# Shaping a nanobody to a thioredoxin-like domain

The target is a thioredoxin-like fold domain-containing protein from Ignavibacterium: MDLTLIVKDNCDACLRVEKALIKLADKRKEIILTVVNIKDLPQPKTQICPALFVNQELYSYGDFNEDKLIAYLQKQYDNGACKNAVYKSN

The starting binder is a nanobody: DVQLVESGGGLVHPGGSLRLSCAASGRTISNYAVGWFRQAPGKDREFVAAISGSGGNTYYADSVQGRFTISRDNDKNSVYLQMNSLKPEDTAVYYCAAARRYYKVFDSDYYAYWGRGTQVTVSS

Structure prediction before any mutation:
């Protein structure tokens, strides 16, 4: 699961969300967390920070609910695993 | 552990092109983001480009945007940097590096495995 967090300088909410995501990623080794500062993006997908993307799709702005995020990630994983599990040996 | 070996460096005239390769061994890097960094003599190491493990996201330093293209070939466990329209200021040792699971794209401190580097020299 690829999580991308877009942040900006001097942003308390960005710091809170980043810390929460690091803690979550430490618990769940399937998470890859990419952090990028909006100043380093020539064509940012959003100007609102913090912005959390899951598998390149916008999930949320601002603080997030951990239980809801975990449930969302599990749903995305199950959908991906289901696609892969339809592998046929015809 | 992952071992990274860069290749493809050399001497080229301004306006020329080179393609750098970063071959991984020890284990697959298909889930790892890979970045290219460079260091000129007397300067700090700087970010050049990065590509996500999936290949869906690419990132470039402003100084190389539009001239360099990063790509990956997971079947060959390799990442490439196509460098076009080379300038003397691109002269440096180029390093590939594999990122940690949590990483800040432009920050070399968040890359865990590093190659030994390949020299690129752009001179008339």
């Amino acid at each position: 699961m690829d999580l991308t967090l877009i942040v900006k300088d001097n942003c308390d909410a960005c710091l809170r969300v980043e810390k929460a995501l690091i803690k979550l990623a430490d618990k769940r080794k399937e998470i890859i967390l990419t952090v990028v500062n909006i100043k380093d993006l020539p064509q940012p997908k959003t100007q609102i920070c913090p912005a959390l993307f899951v598998n390149q799709e916008l999930y949320s702005y601002g603080d997030f609910n951990e239980d809801k995020l975990i449930a969302y990630l599990q749903k995305q994983y199950d959908n991906g695993a289901c696609k892969n599990a339809v592998y046929k040996s015809n | 552990d992952v071992q990274l070996v860069e290749s493809g460096g050399g001497l080229v005239h301004p306006g020329g092109s080179l393609r750098l390769s970063c071959a991984a061994s020890g284990r697959t890097i298909s889930n790892y983001a890979v970045g290219w960094f460079r260091q000129a003599p007397g300067k700090d190491r700087e970010f050049v480009a990065a590509i996500s493990g999936s290949g869906g996201n690419t990132y470039y330093a402003d100084s190389v945007q539009g001239r360099f293209t990063i790509s990956r070939d997971n079947d060959k466990n390799s990442v490439y940097l196509q460098m076009n329209s080379l300038k003397p200021e691109d002269t440096a040792v180029y390093y590939c590096a594999a990122a940690r699971r949590y990483y800040k794209v432009f920050d070399s401190d968040y890359y865990a495995y590093w190659g030994r580097g390949t020299q690129v020299t752009v001179s008339s």

Residues are numbered sequentially along each chain, not by an antibody scheme. The binder's CDR3 loop lies along the target strand running from I31 to V36, pairing backbone to backbone with L33 and V35. Its side chains reach the target's helical E18, I22, A25 and D40 and the loop residue K29, while CDR2 meets the target's L41.

All structures here are computed, and every verdict on binding is a prediction drawn from a modelled interface, not a measurement.

## The patch around target L41 and D40

Binder Y59, in CDR2, leans against target L41. If I introduce Y59→E, does predicted binding go down? Yes, it drops sharply. The mutant finds no reliable position on the target, probably because a charged carboxylate is a poor substitute for a ring beside leucine.

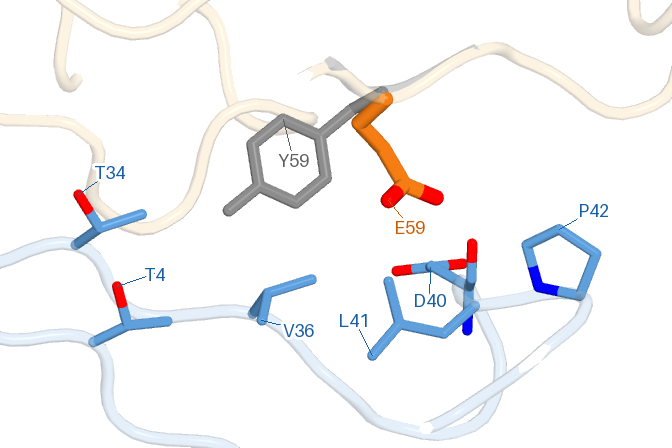
Y59→E laid onto the earlier pose near target T34, V36 and L41, with the old side chain gray, the new one orange and target residues blue. In every panel, a dashed line is a polar contact in that particular model; the description keeps to bonds found in a majority of the models.

In CDR3, binder A99 has no steady contact, while F106 rests against target V36 and D40. What does A99→V + F106→Y do to predicted affinity? It lowers it. V99 still makes no lasting contact, and Y106 hydrogen bonds to the D40 backbone but leaves V36. CDR2 gains contacts with target D2 and T34, while binder R101 loses its bonds to the backbone of target A25 and I31. The trade looks unfavorable, though neither substitution can be blamed alone.

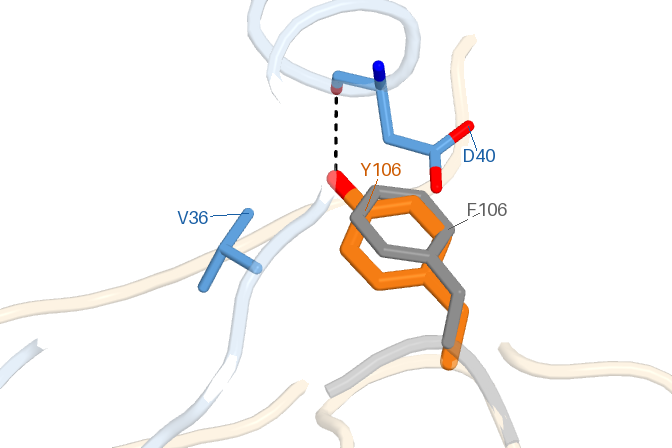
F106→Y beside target V36 and D40.

## CDR3 along the target strand

Binder Y103 pairs its backbone with target L33 and V35, lies against L33 and T34, and hydrogen bonds to T34. Had the binder carried Y103→S, would it be expected to hold on more firmly? No, far less firmly. The backbone pairing survives, but the packing and the T34 bond vanish, and new contacts elsewhere with target D2, I32 and T34 do not compensate. Serine seems too small to cover the strand.

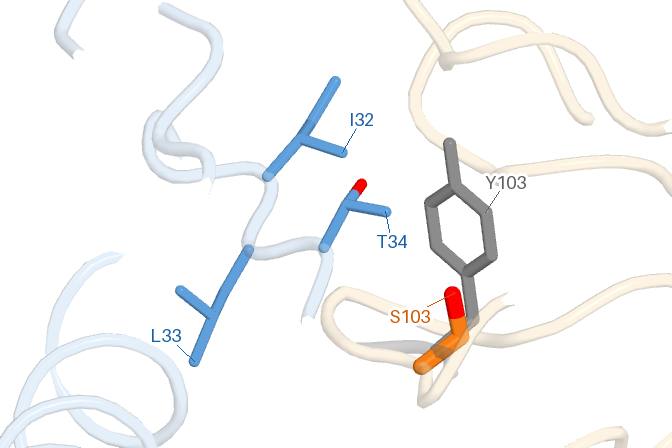
Y103→S beside target I32, L33 and T34.

Binder R101 hydrogen bonds to the backbone of target A25 and I31, pairs its own backbone with L33, and lies against K29 despite their shared positive charge. Is R101→A predicted to strengthen, weaken or preserve binding? It weakens it greatly, by this estimate. No dependable binding mode remains. Alanine removes any repulsion from K29, but the lost side-chain bonds and packing apparently matter more.

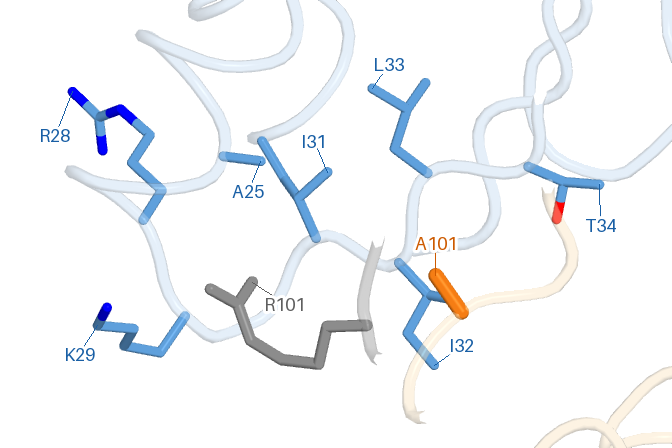
R101→A laid onto the earlier pose near target A25, K29 and I31.

If I instead introduce R101→M, putting a long, neutral side chain where arginine meets target A25, K29 and I31, does predicted binding go down? Yes, steeply, and the placement is again uncertain. Methionine cannot donate side-chain hydrogen bonds, which suggests that arginine's polar tip is needed as well as its length.

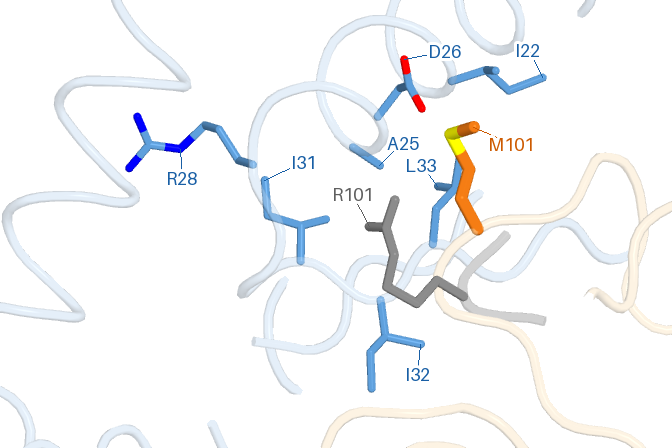
R101→M near target A25, R28 and I31.

## CDR2 and CDR3 across the site

Binder S54 grazes target D2 and Q56, Y59 meets L41, Y103 covers L33 and T34, and F106 meets V36 and D40. What does S54→P + Y59→W + Y103→L + F106→E do to predicted affinity? It lowers it drastically, leaving no convincing complex. Three aromatic contacts change at once, and E106 would put a negative charge near target D40. Any of these could be responsible.

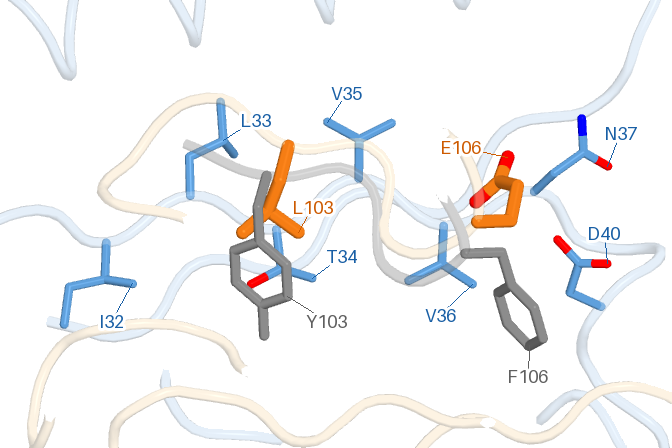
Y103→L + F106→E along target L33, T34, V36 and D40.

Binder N57 brushes target T4 and Q56, and R101 bonds to the backbone of A25 and I31. Binder Y102 hydrogen bonds to target E18 and nestles against I22, L33 and V35, while K104 forms a salt bridge with E18 and touches V35. With N57→S + R101→A + Y102→L + K104→N, would the modelled grip be firmer? No, much looser, with no settled position. R101→A is already very costly alone, so this says little about the others, although giving up the tyrosine bond and salt bridge to E18 is unlikely to help.

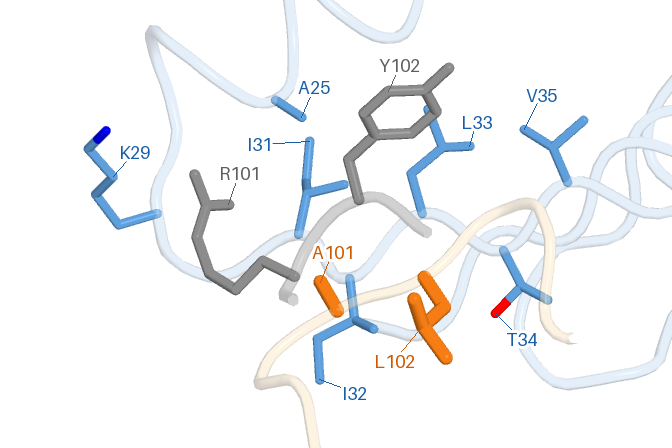
R101→A + Y102→L laid onto the earlier pose near target A25, I31, L33 and V35.

## CDR2 near target D2 and Q56

Binder S54 only skims target D2 and Q56. What is the best estimate of whether S54→K strengthens, weakens or preserves binding? It is predicted to strengthen it, and this mutant becomes the running best. K54 makes no steady contact, so the contacts do not explain the gain. Loose attraction to the acidic D2 is one possibility.

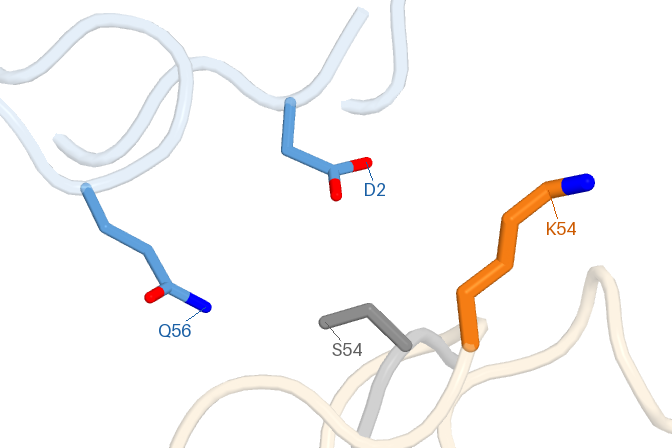
S54→K near target D2 and Q56.

In the running best, binder N57 rests against target Q56, and Y59 against L41. If I introduce N57→R + Y59→A, does predicted binding go down? Yes, a long way, and the mutant cannot be placed with confidence. Losing the ring at 59 may uncover L41, as with glutamate, but the bulky arginine could also contribute.

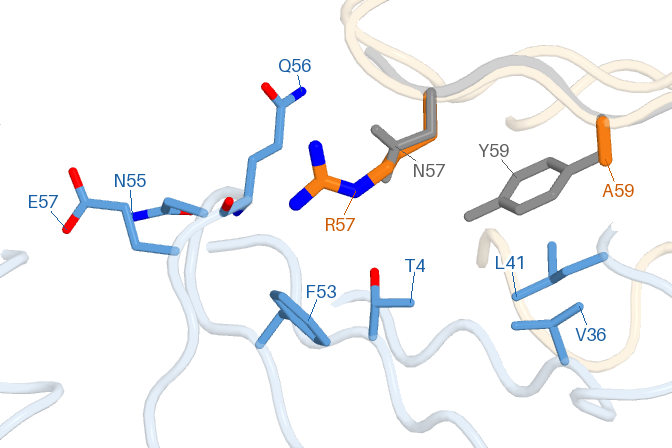
N57→R + Y59→A laid onto the earlier pose near target T4, L41 and Q56.

## The CDR3 core and the CDR2 turn

Binder N57 touches target Q56, while R101, Y102 and Y103 hold the strand from I31 to V35 and reach E18, I22 and A25. What does N57→S + R101→Q + Y102→N + Y103→T do to predicted affinity? It lowers it severely. No trustworthy arrangement emerges. Shorter polar residues probably cannot replace the packing of two rings and the reach of arginine, though their separate effects are unknown.

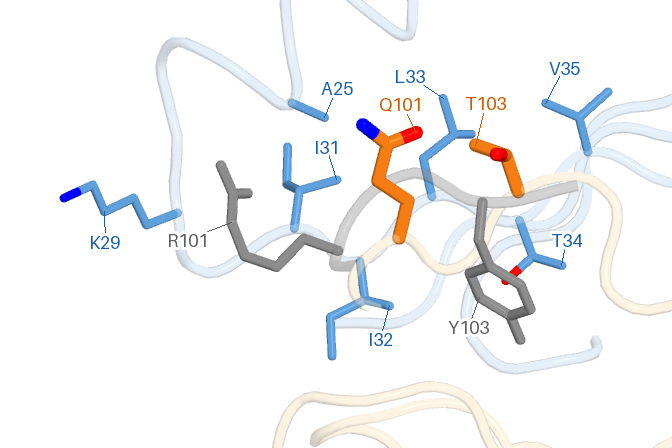
R101→Q + Y103→T near target A25, I31, L33 and T34.

Binder G55 has no steady contact with the target. Had the running best carried G55→L, would it be expected to hold on more firmly? No, far less firmly. Yet L55 touches target N55 and Q56, and the backbones of both L55 and K54 bond to target D2. These contacts do not account for the loss. Perhaps the loop needs a backbone shape that glycine adopts more easily.

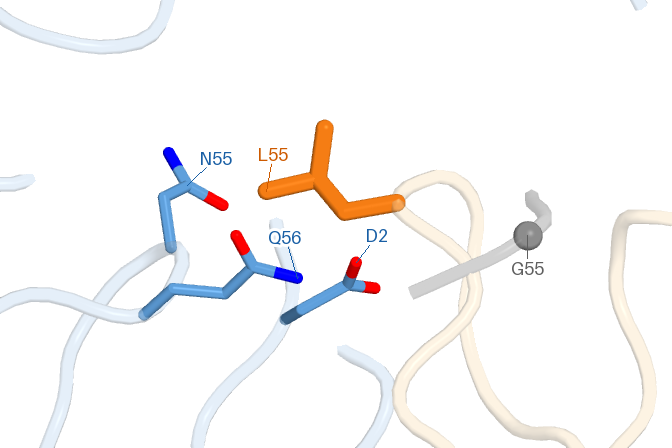
G55→L near target D2, N55 and Q56, with the old binder laid onto the new pose.

## The strand from target L33 to V36

Binder V105 pairs its backbone with target V35. Is V105→I predicted to strengthen, weaken or preserve binding? It weakens it greatly, by this estimate, and the binding position becomes unclear. Isoleucine adds just one carbon, so there may be little spare room where the two backbones meet.

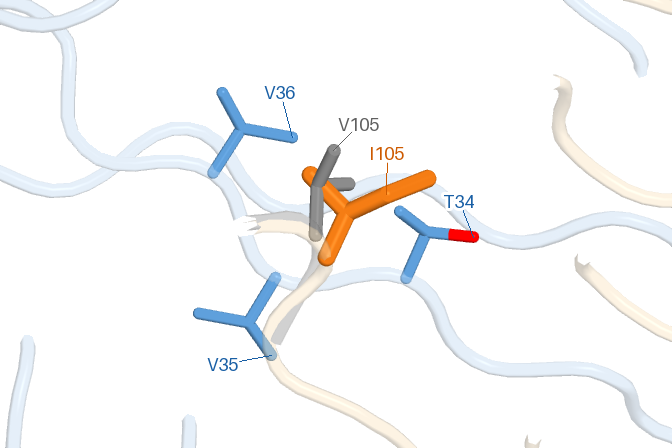
V105→I beside target T34, V35 and V36.

Binder N57 lies against target Q56, and Y103 both covers and hydrogen bonds to T34. If I introduce N57→V + Y103→L, does predicted binding go down? Yes, it falls heavily, with no credible complex. Leucine has neither a flat ring nor a polar group to offer T34, although valine at 57 may share the blame.

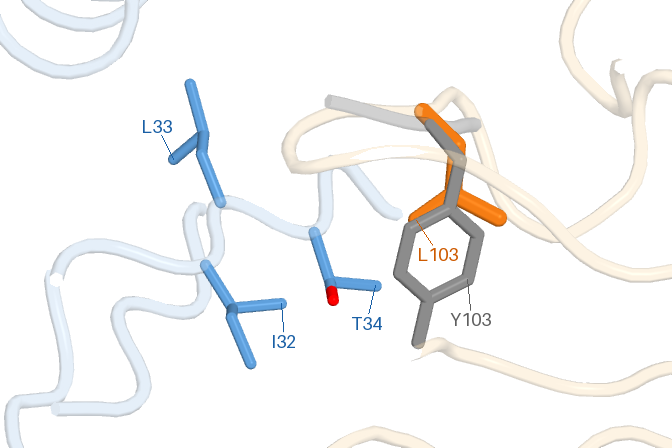
Y103→L beside target I32, L33 and T34.

What does Y103→W, which sets a larger ring where tyrosine meets target L33 and T34, do to predicted affinity? It lowers it sharply. The mutant has no well-defined place on the target. Being aromatic is evidently not enough here, and the double ring may be too wide or present its polar group poorly.

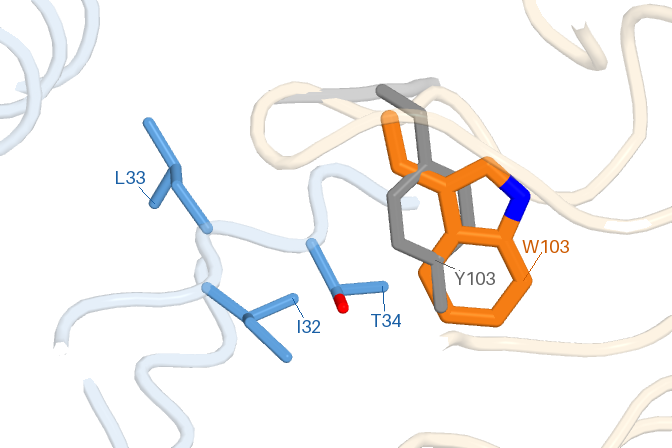
Y103→W beside target I32, L33 and T34.

## Around target T34 and E18

Binder Y59 touches target L41, and K104 bridges to E18 while touching V35. With Y59→F + K104→R, would the modelled grip be firmer? Yes, firmer, and both substitutions join K54 in the running best. F59 now reaches target T34 and V36 as well as L41, while R104 keeps the salt bridge and the V35 contact. Binder N57 also gains a hydrogen bond to target T4, and binder Q65 meets P42. Without its hydroxyl, the ring may settle better into this largely nonpolar patch, but the two substitutions are never tested apart.

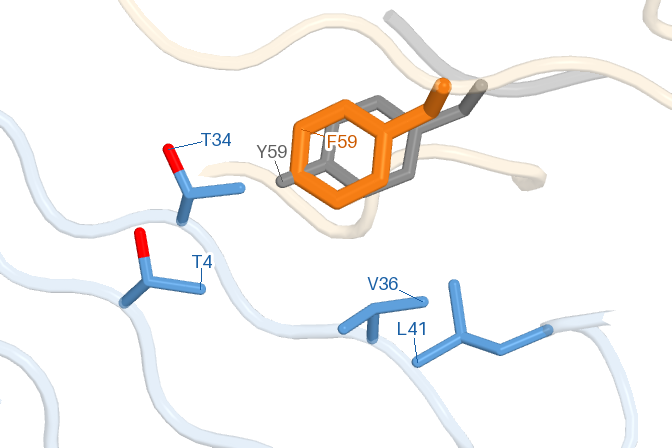
Y59→F near target T34, V36 and L41.

Binder N31, in CDR1, grazes target I32, and S52 grazes D2 and T34. Binder N57 bonds to target T4 and touches Q56, while Y103 covers L33 and T34 and bonds to T34. Is N31→F + S52→T + N57→S + Y103→H predicted to strengthen, weaken or preserve binding? It strengthens it, by this estimate, and all four are kept.

F31 and T52 remain marginal contacts, and S57 gives up T4 but hydrogen bonds to Q56. H103 stops packing against L33 yet retains the backbone pairing and both interactions with T34, as a compact polar ring plausibly can. The backbone of binder K54 also bonds to target D2, and V105 now touches T34. No single substitution can be credited.

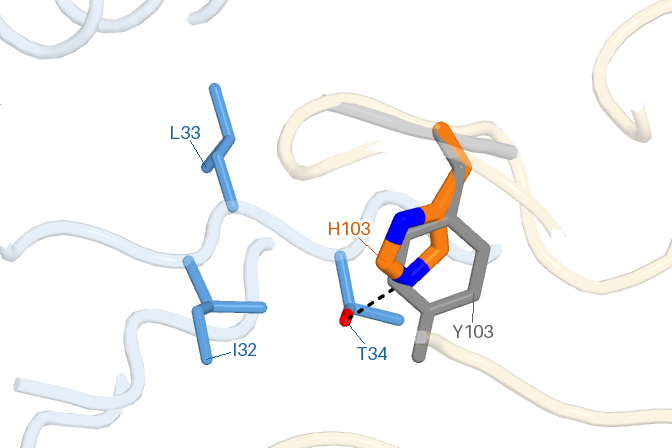
Y103→H beside target I32, L33 and T34.

## What this target wants

The best design overall carries N31→F + S52→T + S54→K + N57→S + Y59→F + Y103→H + K104→R. It has a confidently modelled interface and is predicted to bind far better than the start: DVQLVESGGGLVHPGGSLRLSCAASGRTISFYAVGWFRQAPGKDREFVAAITGKGGSTFYADSVQGRFTISRDNDKNSVYLQMNSLKPEDTAVYYCAAARRYHRVFDSDYYAYWGRGTQVTVSS

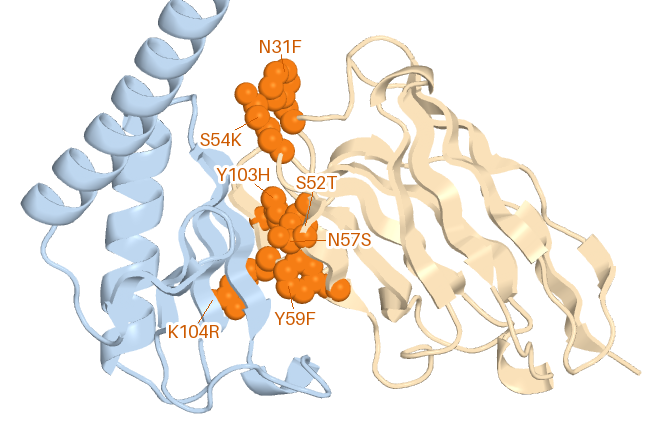
The whole final complex, with the target pale blue, the binder pale orange and side chains that differ from the start as orange spheres.

The predictions favor a CDR3 whose backbone pairs with target L33 and V35 through binder positions 101, 103 and 105. Along it, they favor arginine at 101 to reach the backbone of target A25 and I31, a modest polar ring (histidine or tyrosine) at 103 over T34, and valine at 105. The best designs also keep Y102 against target E18, I22, L33 and V35, a positive residue at 104 for E18, and F106 against V36 and D40, though these positions are never changed alone.

In CDR2, the predictions favor phenylalanine at 59 across target T34, V36 and L41, with lysine at 54 and glycine at 55 near D2 and Q56. They count against a negative charge at 59, alanine or methionine at 101, serine or tryptophan at 103, and extra bulk at 55 or 105, even where that bulk creates new contacts.